Minibinder variants against a bacterial type III secretion system needle protein

The target was a bacterial type III secretion system needle protein, with the sequence: MNIGNKAPGLDLGSMFQTGVNSIGDKGKELQARMENLMSQDQVSPEDMMQIQFEMGQYNAALEALSSVTKSMTDMLKSLSQRTG

The starting design was a 72-residue minibinder: SEEEIDEFDDIYSFVANFTKAALDKAKELVANGDPEVAKIAKELERNYKKTKKYRKQYRKSLKKLKKILRAN

Here is the predicted structure of the unmutated complex.
Amino acid sequence: MNIGNKAPGLDLGSMFQTGVNSIGDKGKELQARMENLMSQDQVSPEDMMQIQFEMGQYNAALEALSSVTKSMTDMLKSLSQRTG
Amino acid sequence: SEEEIDEFDDIYSFVANFTKAALDKAKELVANGDPEVAKIAKELERNYKKTKKYRKQYRKSLKKLKKILRAN
């Protein structure tokens, strides 16, 4: 058992997998809806507003997850270099 | 639909919680005197605040969008 390496009840690997799966599933859903809208002769303003809103939120969520993932990788590199 | 729109609150909540867990770990390592991790902790804190800001902005924009959709 490694001392001080893991908070009780916390599994960063499981949290990461859940986040990647949730964002990935949402992206597939948005892609499918966008393809459906582009196949229509006319798209209602309401549908356009909703898809634009959701695409904006998707991009923000993806950016935020990507940022924390990079910081975690950098922290793991720092841990591998610590001797003490 | 409104259910699909609400799913982003859960996604932002997850990303915020994940970032906070990483930040708490980084702060623990800083307390043990790792100066490289101190820089990472600052980045994580900035990202945590940004994610919380995105969630608040999402909630405000969602209320506005729901009003528009129901009025039409």
């Amino acid at each position: 058992m490694n001392i001080g390496n893991k908070a009780p009840g916390l599994d960063l690997g499981s949290m990461f997998q859940t986040g990647v799966n949730s964002i990935g599933d949402k992206g597939k859903e948005l892609q499918a809806r966008m393809e459906n809208l582009m196949s229509q002769d006319q798209v209602s303003p309401e549908d356009m507003m909703q898809i634009q809103f959701e695409m904006g939120q998707y991009n923000a969520a993806l950016e935020a997850l990507s940022s924390v993932t990079k910081s975690m990788t950098d922290m793991l590199k720092s841990l591998s270099q610590r001797t003490g | 639909s409104e259910e699909e729109i609400d799913e982003f609150d859960d996604i932002y909540s997850f990303v915020a919680n994940f970032t906070k867990a990483a930040l708490d770990k980084a702060k623990e390592l800083v307390a043990n005197g790792d100066p490289e991790v101190a820089k990472i902790a600052k980045e994580l804190e900035r990202n945590y605040k940004k994610t919380k800001k995105y969630r608040k902005q999402y909630r405000k924009s969602l209320k506005k969008l729901k009003k528009i959709l129901r009025a039409n």

All structures and effects on binding were computed, not measured.

Trial 1 combined L44F and L65M in the binder's second helix, and the predicted effect was strongly negative. L44 had rested against target S71, and L65 against target M49 and F53, but the variant could not be placed reliably on the target. A phenyl ring may have been too bulky beside S71, although either mutation could have been responsible.

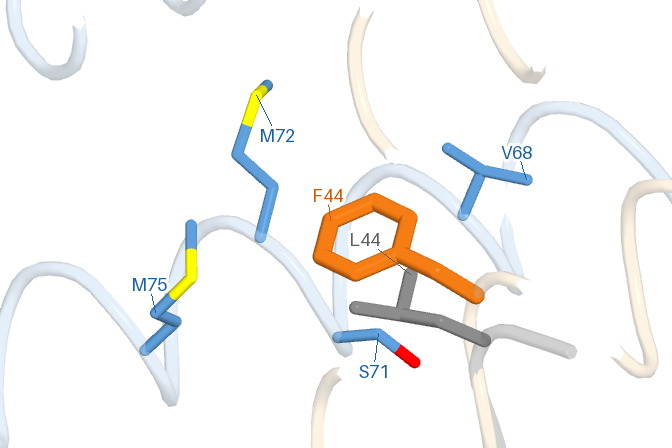
Binder mutation L44F, with the old side chain in gray, the new one in orange, and target V68, S71, M72 and M75 in blue. Here and below, any dashes link polar atoms that lie close in one sampled model; a bond that most other predictions lack is treated as absent in the text.

Trial 2 made T19F in the first helix, which was expected to hurt greatly. The small threonine had touched target V68, whereas phenylalanine left no dependable model of the complex, suggesting too little room for a ring.

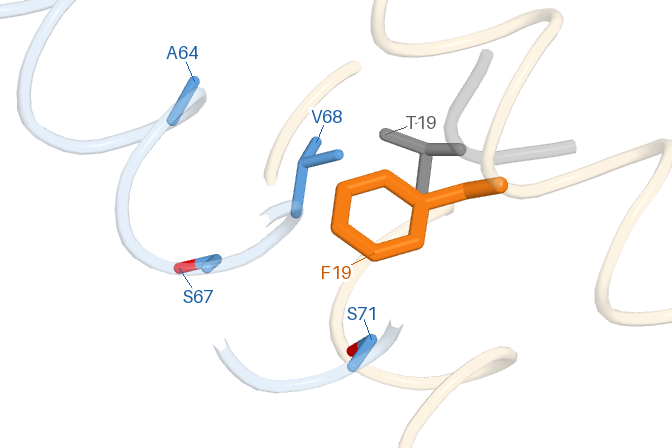
T19F beside target A64, S67, V68 and S71.

In trial 3, the first-helix mutation K25A was inferior by the score to the starting design. The lysine had only grazed target K6, and alanine made no lasting contact, so the contacts did little to explain the decline.

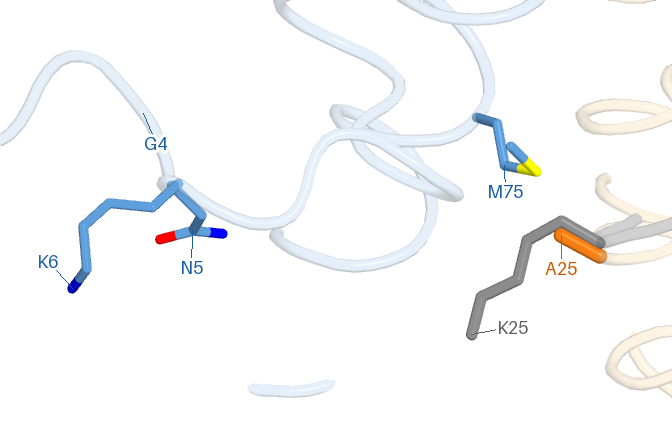
K25A with target G4, N5, K6 and M75.

Trial 4 introduced I11V in the first helix, and the variant was expected to be a weaker binder. Isoleucine had lain against the hydrophobic target I23, while valine met target K26 instead. Being one carbon smaller, valine probably filled this space less fully.

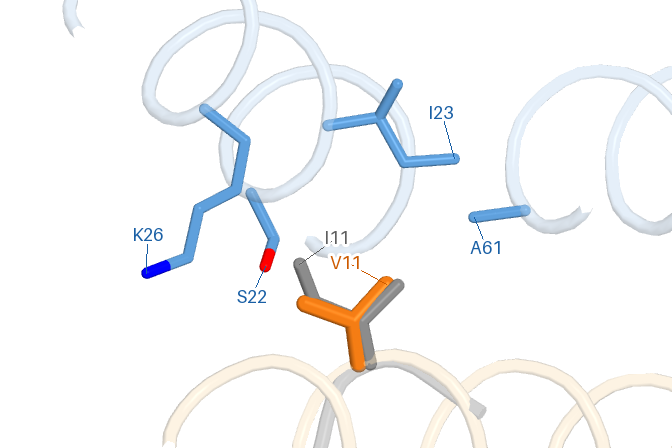
I11V among target S22, I23, K26 and A61.

Trial 5 paired F8Y in the first helix with Y58N in the second, for a large negative predicted effect. Binder F8 had nestled among target K26, E54, Q57 and Y58, and the binder's own Y58 had covered target F53 and Q57. No convincing bound arrangement remained. Burying a hydroxyl at position 8 or losing the ring at position 58 could each have been costly.

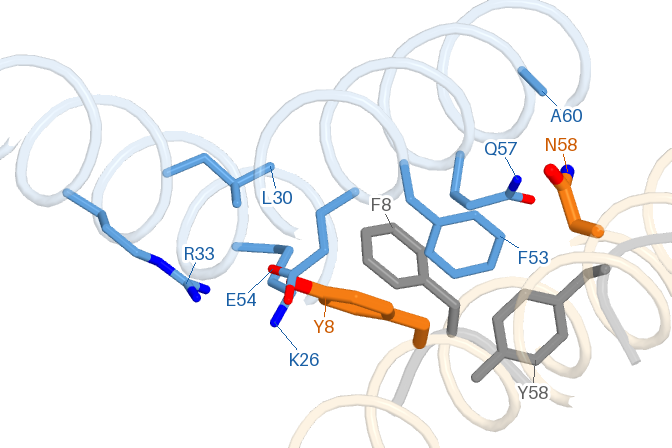
F8Y and Y58N, with the variant laid onto the earlier design's pose, near target K26, F53, E54 and Q57.

Trial 6 tested E4R in the first helix and L65R in the second, which together were expected to make little difference. R4 traded a salt bridge to target R33 for one to target E29 and sat near the like charge of R33. R65 kept target F53, lost target M49 and hydrogen-bonded to target Q50. Elsewhere, binder N47 gained a hydrogen bond to the backbone of target A64, while binder L62 and I68 lost their packing. Gains and losses may have cancelled, and the starting design remained the running best.

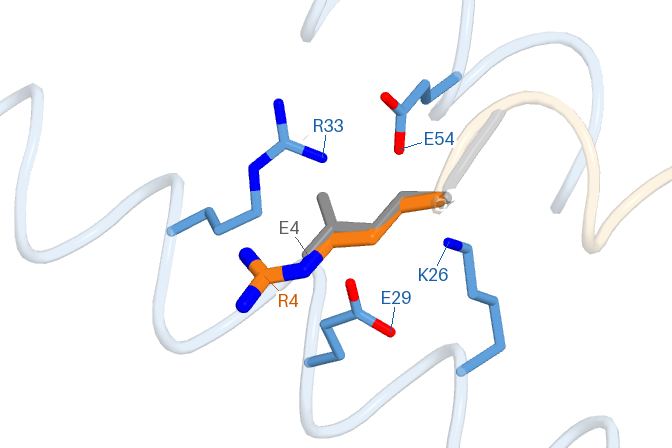
E4R near target K26, E29, R33 and E54.

In trial 7, K50M and Y58Q, both in the second helix, gave a variant far inferior by the score. K50 had formed a salt bridge with target E63, and binder Y58 had leaned on target F53 and Q57. With both the charge and the ring gone, the binder's placement became uncertain; the two losses could not be separated.

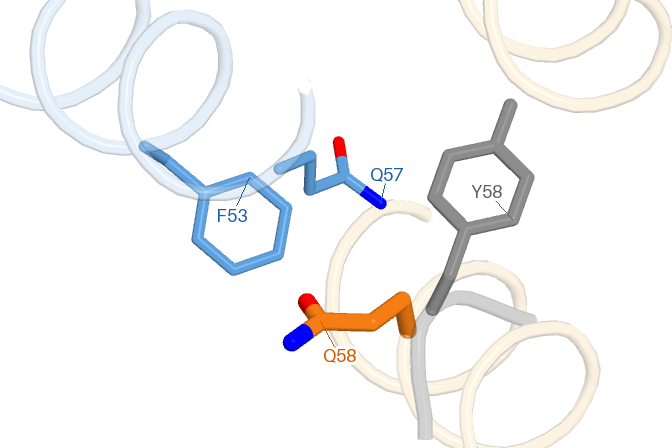
Binder Y58Q opposite target F53 and Q57.

Trial 8 made F8L alone, and the result was expected to be a much weaker binder. Leucine replaced the ring that had sat among target K26, E54, Q57 and Y58, and no reliable complex emerged. Hydrophobicity alone was apparently insufficient here, perhaps because the site called for a broad, flat side chain.

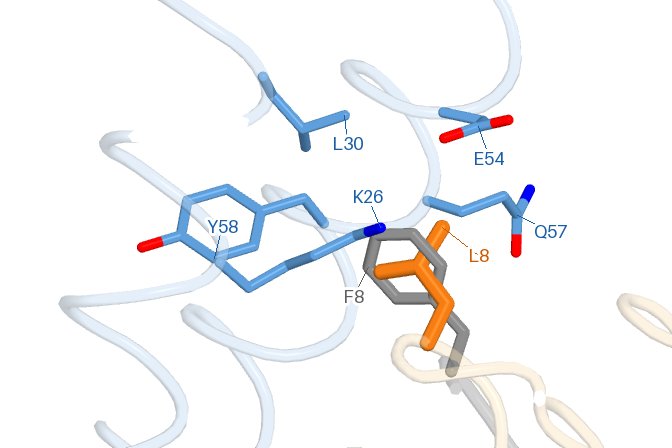
F8L with target K26, L30, E54, Q57 and Y58.

Trial 9 made N47Q in the second helix, which was expected to help. Asparagine had scarcely reached target S67, V68 and S71. Glutamine lay against S67 and formed hydrogen bonds with S71 and with the backbone of S67 and V68. Its extra methylene probably brought the same amide group within bonding distance. This variant became the running best.

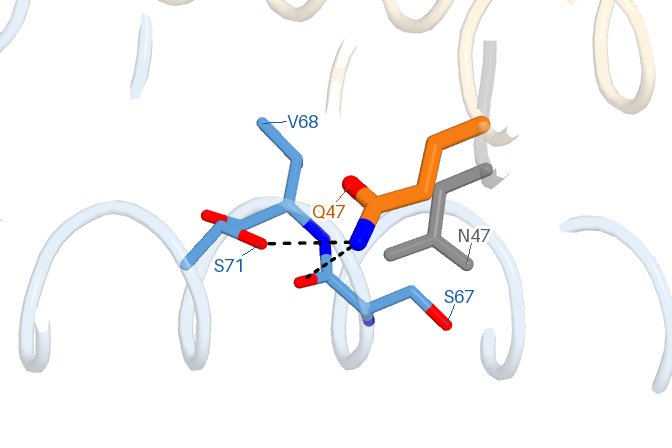
N47Q facing target S67, V68 and S71.

Trial 10 added F8W to that design, and the predicted effect was positive. Tryptophan retained the packing against target K26, Q57 and Y58, though not E54. Packing also lapsed between binder A22 and target M72, and between binder N72 and target E46. The gain was not evident from the contacts, but the larger aromatic surface may have filled the site better, consistent with the result for leucine. F8W was carried forward with N47Q.

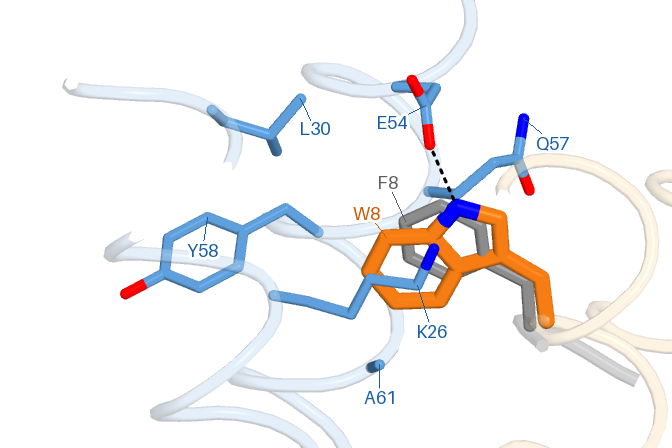
F8W among target K26, L30, E54, Q57, Y58 and A61.

In trial 11, E4L was about level by the score with the running best. In that design the glutamate lay near the like-charged target E54; leucine removed this pairing and made a backbone hydrogen bond with target K26. The charge at position 4 appeared to matter little, and the mutation was not kept.

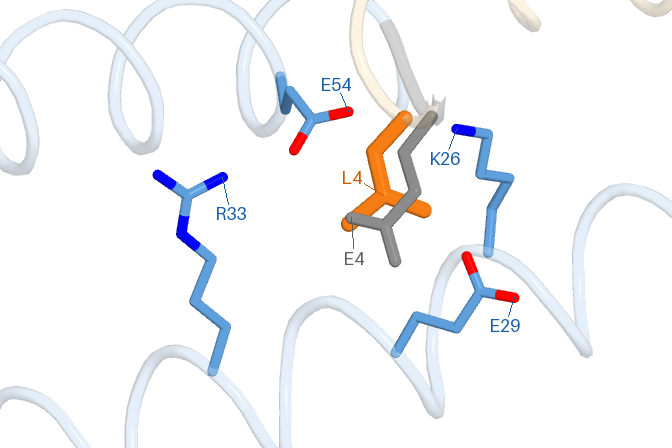
E4L beside target K26, E29, R33 and E54.

Trial 12 placed A21P in the first helix, where it was expected to hurt severely. Alanine had contacted target L10, but the proline variant found no well-defined position on the target. Proline lacks the backbone hydrogen needed for helical hydrogen bonding and probably distorted this helix.

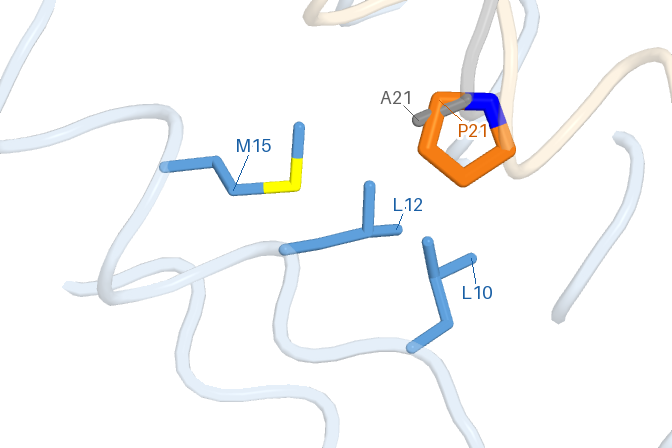
A21P near target L10, L12 and M15.

Trial 13 made D34E in the loop between the helices, with an essentially neutral predicted effect. Both acids formed a salt bridge with target R82, and glutamate also lay along the arginine. The added length seemed to offer little, and D34 was retained.

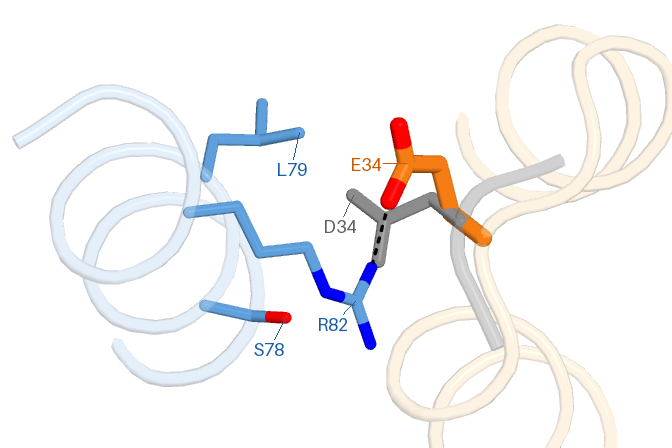
D34E with target S78, L79 and R82.

Trial 14 combined S1N at the amino terminus with V15F in the first helix, and the variant was expected to be a far weaker binder. S1 had no persistent target contact, whereas V15 had fitted against target A64. The complex could no longer be modelled with confidence. Crowding at position 15 was the likelier cause, but neither mutation was tested alone.

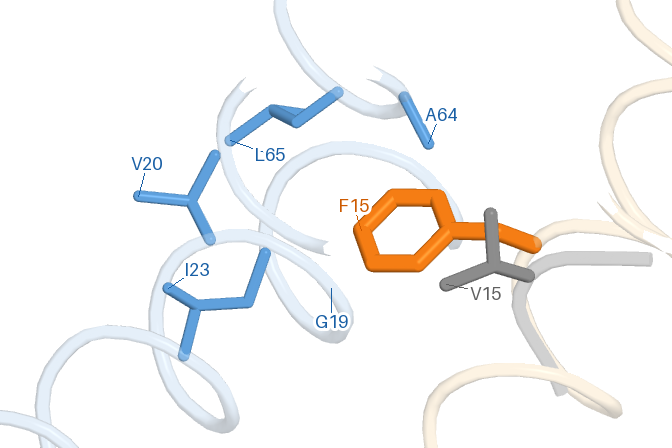
V15F among target G19, V20, I23, A64 and L65.

In trial 15, F14I in the first helix and L62A in the second produced a design superior by the score. F14 had spanned target M15, T18 and G19, while isoleucine touched only T18; alanine kept leucine's contact with target F53. Binder W8 now packed against target E54 and binder A22 regained target M72, although binder I11 lost target I23 and binder Y12 lost target A60. The smaller side chains may have let the helices settle differently, but neither could be credited alone. Both entered the running best.

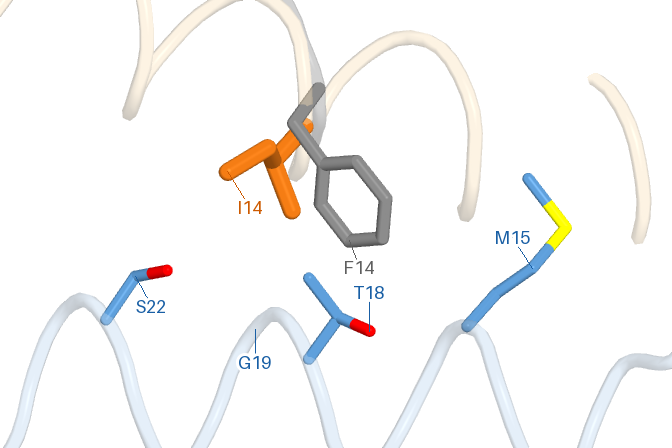
F14I beside target M15, T18, G19 and S22.

Trial 16 paired F18S in the first helix with Y54Q in the second, and the predicted effect was negative. F18 had occupied a hydrophobic pocket of target L12, M15, F16, L65, V68 and M72, where serine offered only a hydrogen bond to the M15 backbone. Y54 had covered target A60 and E63 and hydrogen-bonded to E63, whereas glutamine merely brushed them. Binder Y12 shifted from target A61 to A60, binder Q47 gained target A64, and binder A22 and K25 lost packing. Losing either ring or both plausibly explained the decline, and the pair was not kept.

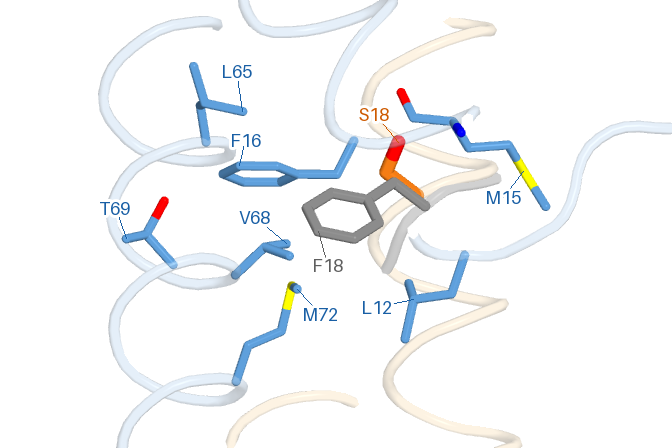
F18S with target L12, M15, F16, L65, V68 and M72.

Trial 17 made T19F again, now on the updated running best, and it was expected to hurt. This time the complex could be modelled, with the ring reaching target A64 as well as V68. Binder A26 and T51 gained contacts with target M75 and A64, respectively. However, binder Q47 lost its hydrogen bonds to the backbone of target S67 and V68, and binder Y12 lost target A61. The added bulk apparently displaced more useful interactions than it supplied, and T19 stayed.

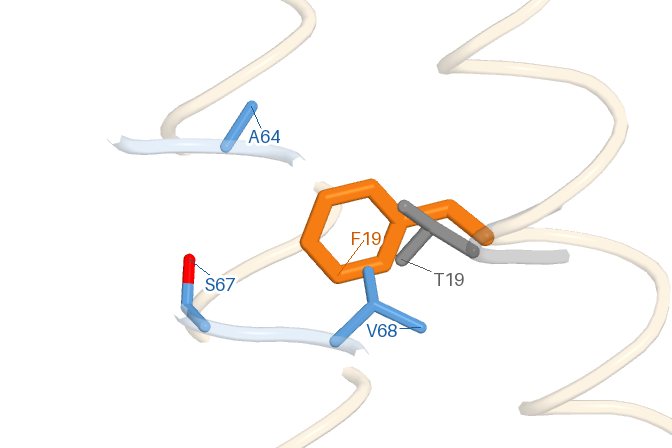
T19F opposite target A64, S67 and V68.

The best design overall came from trial 15, carried F8W, F14I, N47Q and L62A, and had a confidently modelled interface. It was expected to be a much stronger binder than the starting design, and its sequence was: SEEEIDEWDDIYSIVANFTKAALDKAKELVANGDPEVAKIAKELERQYKKTKKYRKQYRKSAKKLKKILRAN

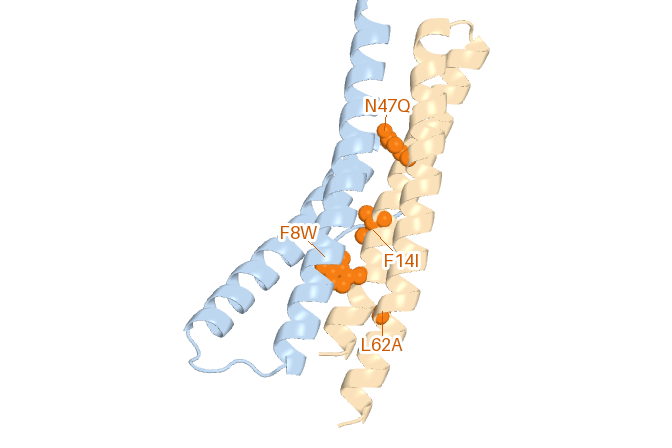
The whole final complex, with the target in pale blue, the binder in pale orange, and the side chains that differ from the start as orange spheres.

Taken together, the predictions favored a large aromatic residue at binder position 8, with tryptophan the best of those tried against target K26, E54, Q57 and Y58. At position 47 they favored an amide long enough to hydrogen-bond with target S67, V68 and S71. Isoleucine was preferred to valine at position 11, and lysine to alanine at position 25. Paired mutations gave less direct support for binder F18 in the hydrophobic pocket, binder K50 and Y54 at target E63, binder Y58 on target F53 and Q57, and smaller hydrophobic residues at positions 14 and 62.

The changes tried at binder positions 4 and 34 made little difference. The predictions disfavored leucine at position 8, proline within the first helix and phenylalanine at position 19, and, less certainly, bulky rings at positions 15 and 44, where the binder lay against the small target residues A64 and S71.